Q: A tyrosine sits on a strand of this target, chloroplast translation initiation factor IF-1, in a site it shares with several arginines. What suits that surface?

The target sequence is: MKKDSNLINAEGLVTESLSNGMFRVRLDNESEIIAYISGRIRQNCIRILPGDRVKVELSAYDLTRGRIVYRLRNKSANDEITF

The starting minibinder is: SNEDEFQELMLETIDLYDEIIMDLWARGKHEIAERYVQVQGRFVDRQVAAARRRKRKGREASKEELDYLREAVKSVEKVLEEGGEDEEFLRANQ

A: The binder faces it with two helices, and each step edits the parent sequence, the best design so far. All structures and binding effects here are computed predictions, not measurements.

Q: With M22W and W25F, in the first helix, does the binder become less sticky toward the target?

A: No, it is predicted to become stickier, and both edits enter the parent sequence. Trp22 keeps methionine's contacts with target Leu58, Ser59 and Arg67, adding Leu7 and Glu57. The smaller Phe25 covers less than tryptophan but retains target Tyr36 and Arg65. Binder Asp18 gains a hydrogen bond to the target's Gly39 backbone. Neither edit can be credited individually here.

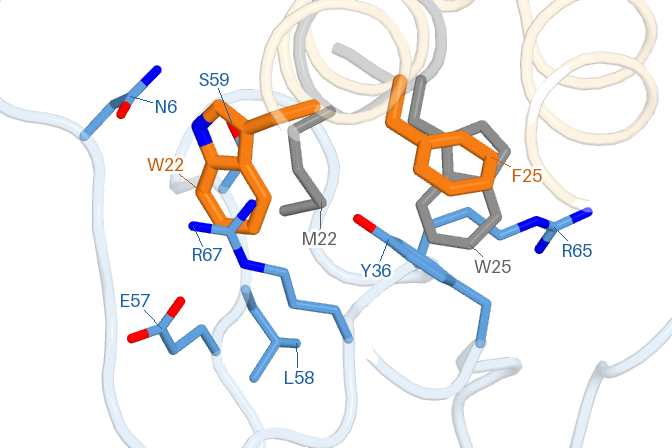
M22W and W25F near target Tyr36, Leu58, Arg65 and Arg67, with old side chains gray, new ones orange and target residues blue. These views use one predicted model apiece and draw its polar contacts as dashes; the discussion ignores those that don't recur across predictions.

Q: Are F25P and A26L favourable or unfavourable for binding?

A: Unfavourable, in the prediction. Pro25 loses the packing against target Tyr36 and Arg65, while Leu26, like alanine, only grazes Ser59 and Tyr61. Hydrogen bonds from binder Asp18 to target Tyr36 and binder His30 to target Asp62 also disappear. Proline may disturb the helix, besides removing a ring.

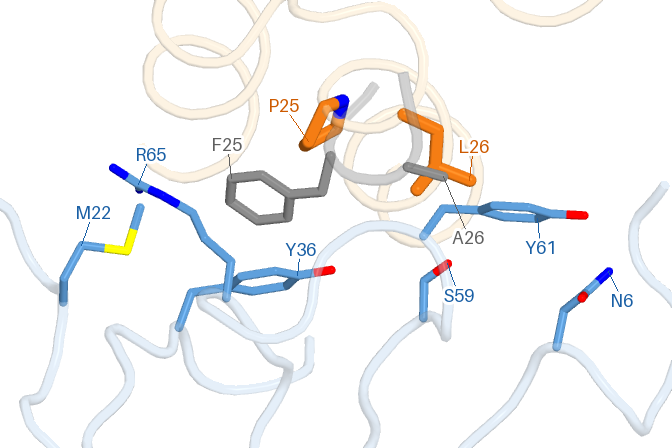
F25P and A26L near target Tyr36, Ser59, Tyr61 and Arg65.

Q: Any binding benefit from Q7R and G41A?

A: Yes, a predicted benefit, and both are kept. Gln7 only brushes target Gln43, and Arg7 finds no lasting partner in this model. In the second helix, Ala41 packs against target Arg42, where glycine made a backbone hydrogen bond. Alanine also favours helices, which may contribute.

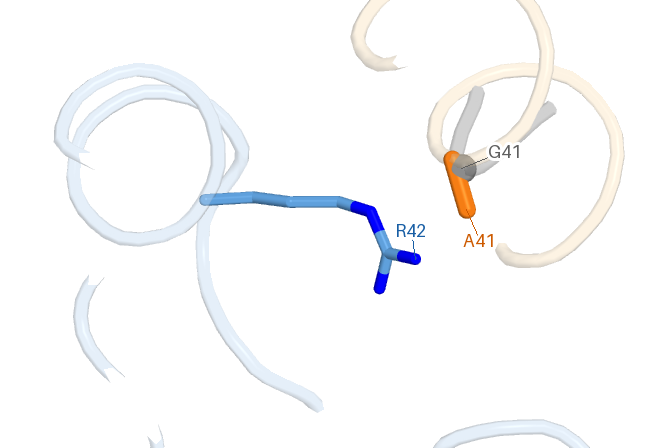
G41A beside target Arg42.

Q: Do I21R and A26S make the binder less sticky?

A: Yes, much less by prediction, so both are dropped. Ile21 rests on target Tyr36 and Ala26 on Tyr61, but the variant cannot be placed reliably. Replacing nonpolar packing with polar groups, including a positive charge near an arginine-rich surface, is a plausible cause.

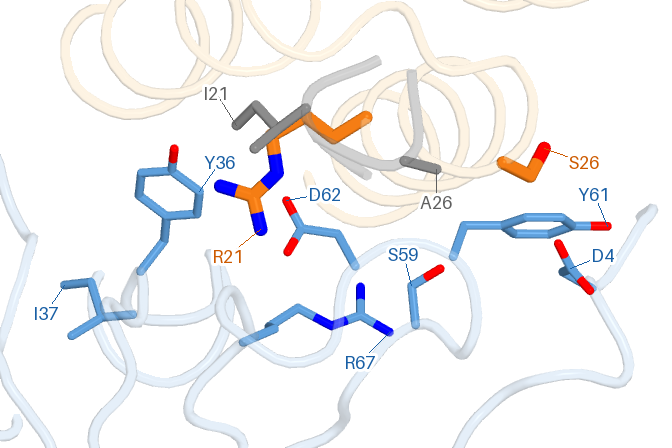
I21R and A26S near target Tyr36, Tyr61 and Arg67.

Q: Is S75T favourable or unfavourable?

A: Neither; it looks neutral in the model, and the parent sequence stands. This position is in the binder's third helix, where neither serine nor threonine makes sustained contact with the target.

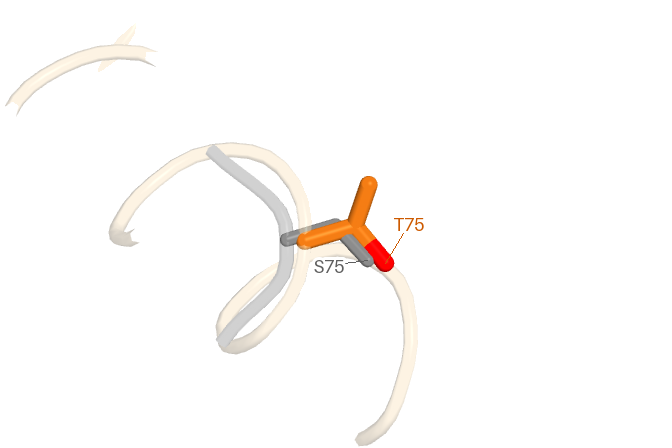
S75T, with no target residue close enough to draw.

Q: Is there any benefit from A41Q and V44S?

A: None. They are a large predicted liability. Gln41 still lies against target Arg42, but Ser44 trades valine's packing on Arg42 and Gln43 for a hydrogen bond to Gln43. Binder Val48 loses Gln43 as Met10 gains it. This target helix may prefer compact nonpolar neighbours.

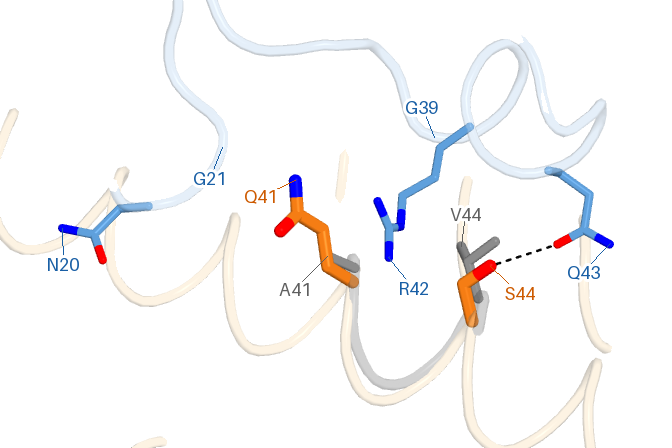
A41Q and V44S near target Arg42 and Gln43.

Q: With V37I and R52K, does the binder lose stickiness?

A: Yes, it is modelled as less sticky. Val37 touches the target's Met22 and Tyr36, whereas Ile37 keeps only Tyr36. Position 52 skims target Cys45 either way. The larger isoleucine may fit less well, though it is not tested alone.

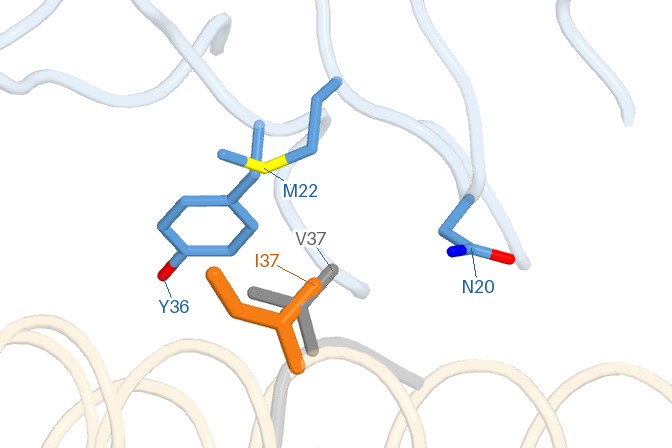
V37I near target Asn20, Met22 and Tyr36.

Q: Are W22M and H30S favourable or unfavourable?

A: Neither; together they are predicted to be about neutral and are not adopted. Binder Met22 gives up target Leu7 and Glu57 but adds Gly66. His30, in the second helix, hydrogen-bonds to target Asp62 and Arg65, while the short Ser30 scarcely reaches Arg65. Binder Asp18 and Gln38 gain hydrogen bonds involving backbone atoms, so gains and losses may cancel.

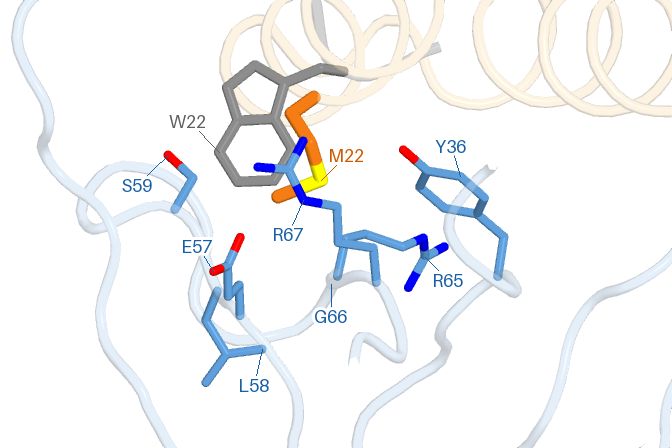
W22M near target Glu57, Leu58, Gly66 and Arg67.

Q: Any benefit from D18V and H30L?

A: None. The predicted loss is severe, with no trustworthy arrangement of the complex. In the parent sequence, Asp18 hydrogen-bonds to target Tyr36 and the Gly39 backbone, and His30 to Asp62 and Arg65. Valine and leucine side chains cannot form those bonds, which probably explains the result.

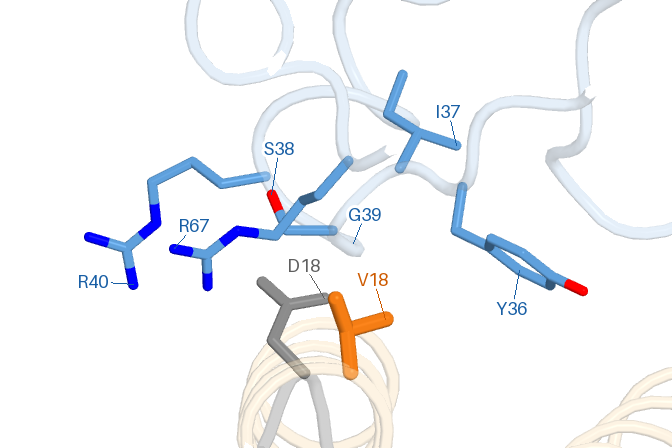
D18V near target Tyr36, Gly39 and Arg67.

Q: Does W22M alone make the binder less sticky?

A: No, stickier by prediction, and it joins the parent sequence. Methionine contacts target Leu58, Gly66 and Arg67, a smaller footprint than tryptophan's, but its flexible chain may settle better along these strands. In hindsight, H30S probably cancelled this gain, and W25F likely drove the first step's improvement.

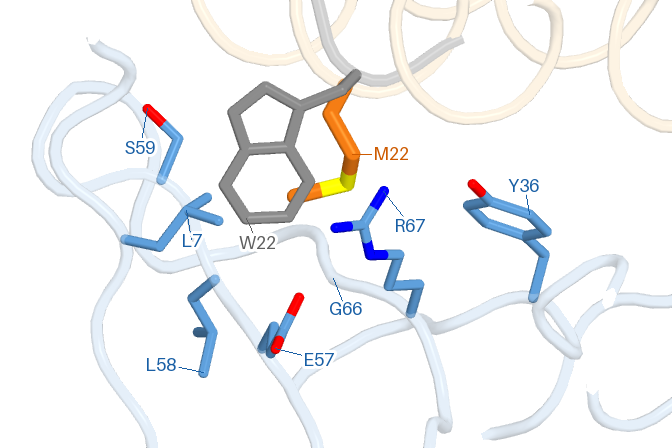
W22M near target Leu7, Leu58, Gly66 and Arg67.

Q: Are M22L and H30D favourable or unfavourable?

A: Strongly unfavourable, as modelled. Branched Leu22 keeps only target Arg67, losing Leu58 and Gly66. Asp30 forms a salt bridge with target Arg65 but brings its negative charge close to Asp62, where histidine bonded to both. Binder Asp18 gains a salt bridge with Arg67 and loses its bond to Gly39. Repulsion and poorer packing may outweigh the new ion pairs.

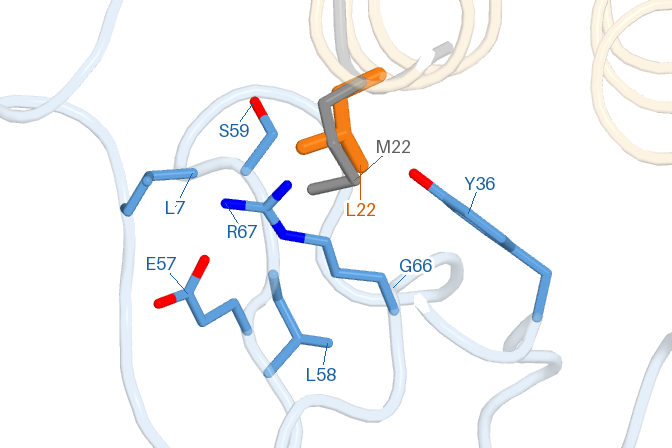
M22L near target Leu58, Gly66 and Arg67.

Q: Do D45N and R52Y bring any benefit?

A: No benefit and no harm are predicted, so the parent sequence stays. Asn45 gives up aspartate's salt bridge with target Arg42, and Tyr52 loses a faint contact with Cys45. That bridge seems dispensable, at least in this pairing.

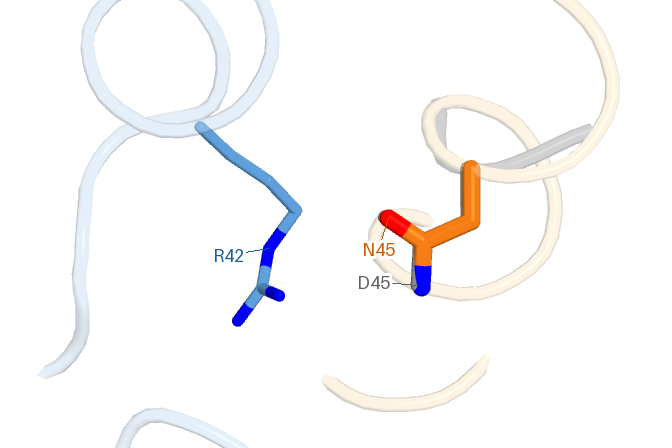
D45N beside target Arg42.

Q: With H30Q and A41Q, does the binder become less sticky?

A: Yes, the prediction is less sticky. Gln30 preserves the hydrogen bonds to target Asp62 and Arg65, and Gln41 still packs on Arg42, so the contacts do not explain the loss. Both variants containing Gln41 fare worse, though each has a second edit.

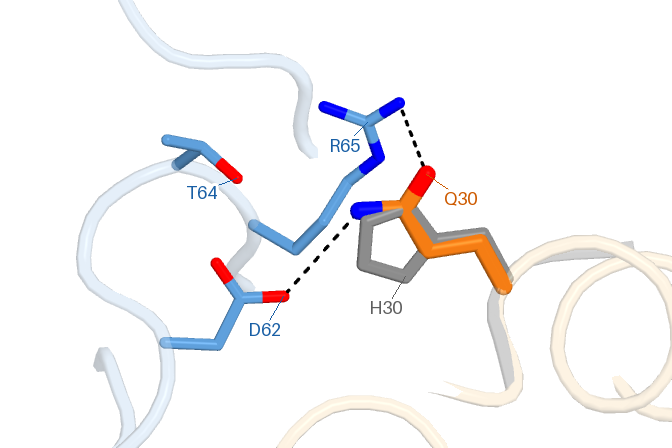
H30Q near target Asp62, Thr64 and Arg65.

Q: Is I14M favourable or unfavourable?

A: Unfavourable, according to the model. Both side chains, in the first helix, meet target Gly39 and Gln43. However, binder Met10 replaces Leu11 against Gln43, and Asp18 loses its bond to the Gly39 backbone. The stiffer isoleucine may hold the neighbouring contacts in place.

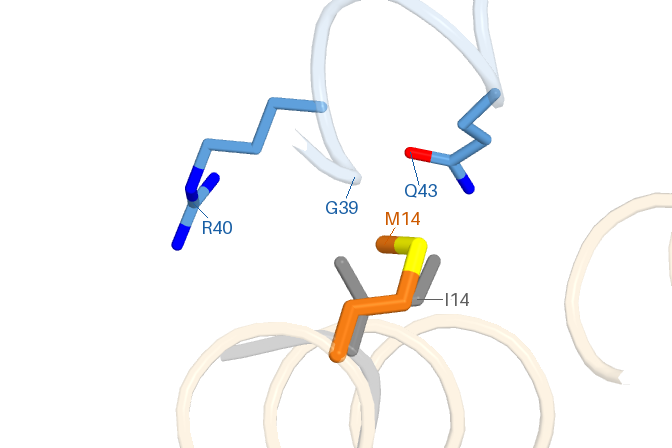
I14M near target Gly39, Arg40 and Gln43.

Q: Any benefit from R7Q and M22W?

A: None. They are a predicted liability. In the current parent sequence, Arg7 hydrogen-bonds to target Gln43, which Gln7 hardly touches. Trp22 again spreads to target Leu7 and Glu57 while losing Gly66. Tryptophan already trails methionine on its own, so the arginine's contribution remains uncertain.

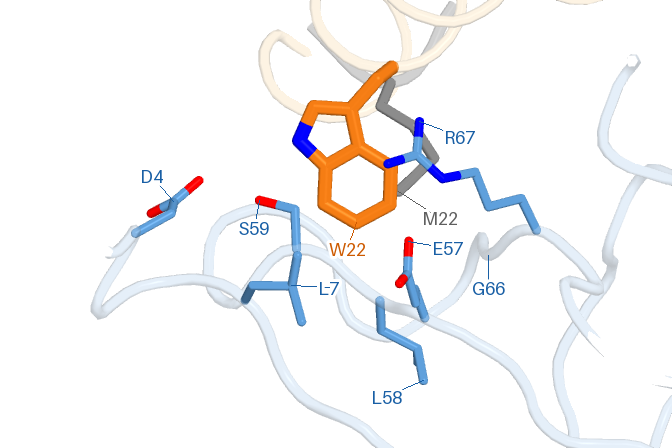
M22W near target Leu7, Glu57, Leu58 and Arg67.

Q: Does E19V make the binder less sticky?

A: No, it is predicted to be about equally sticky, and is not kept. Glu19, in the first helix, lies against target Lys2, while valine only brushes Lys2, Asp4 and Arg67. Binder Asp18 gains a backbone hydrogen bond to Arg67. Position 19 appears fairly tolerant.

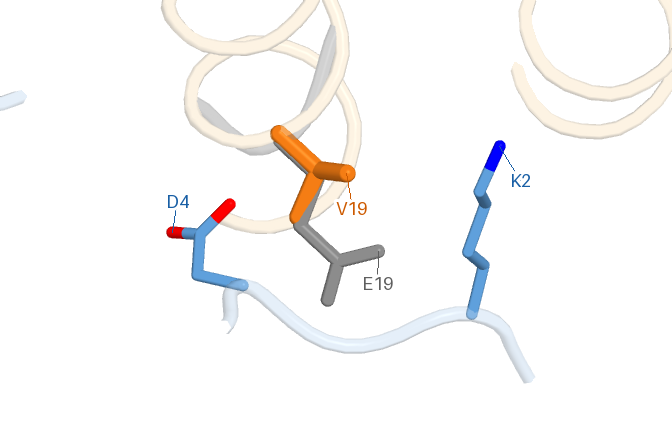
E19V near target Lys2 and Asp4.

Q: Which design is best overall?

A: The one carrying Q7R, W25F and G41A, with methionine restored at 22. It is predicted to bind far better than the start, with a confidently modelled interface.

Its sequence is: SNEDEFRELMLETIDLYDEIIMDLFARGKHEIAERYVQVQARFVDRQVAAARRRKRKGREASKEELDYLREAVKSVEKVLEEGGEDEEFLRANQ

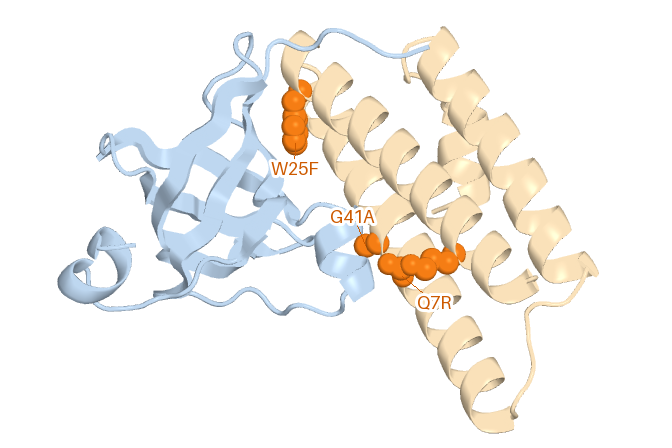
The final complex, with the target pale blue, the binder pale orange and side chains that differ from the start as orange spheres.

Q: What does this target want from a binder?

A: The predictions favor nonpolar packing around target Tyr36, supplied by binder Ile21, Phe25 and Val37, with flexible Met22 along target Leu58, Gly66 and Arg67. Against the target's helix, they favor branched Ile14 and compact Ala41 and Val44, with Arg7 possibly helping at Gln43.

The likely polar anchors are binder Asp18, bonding to target Tyr36 and Gly39, and His30, bridging Asp62 and Arg65. Binder Asp15 also pairs with target Arg40, though it is never varied. Positions 19, 45, 52 and 75 look more forgiving.

Single edits argue against tryptophan at 22 and methionine at 14. Paired edits suggest, less firmly, avoiding proline at 25, polar replacements at 21, 41 or 44, nonpolar replacements for the anchors, and negative charge beside target Asp62.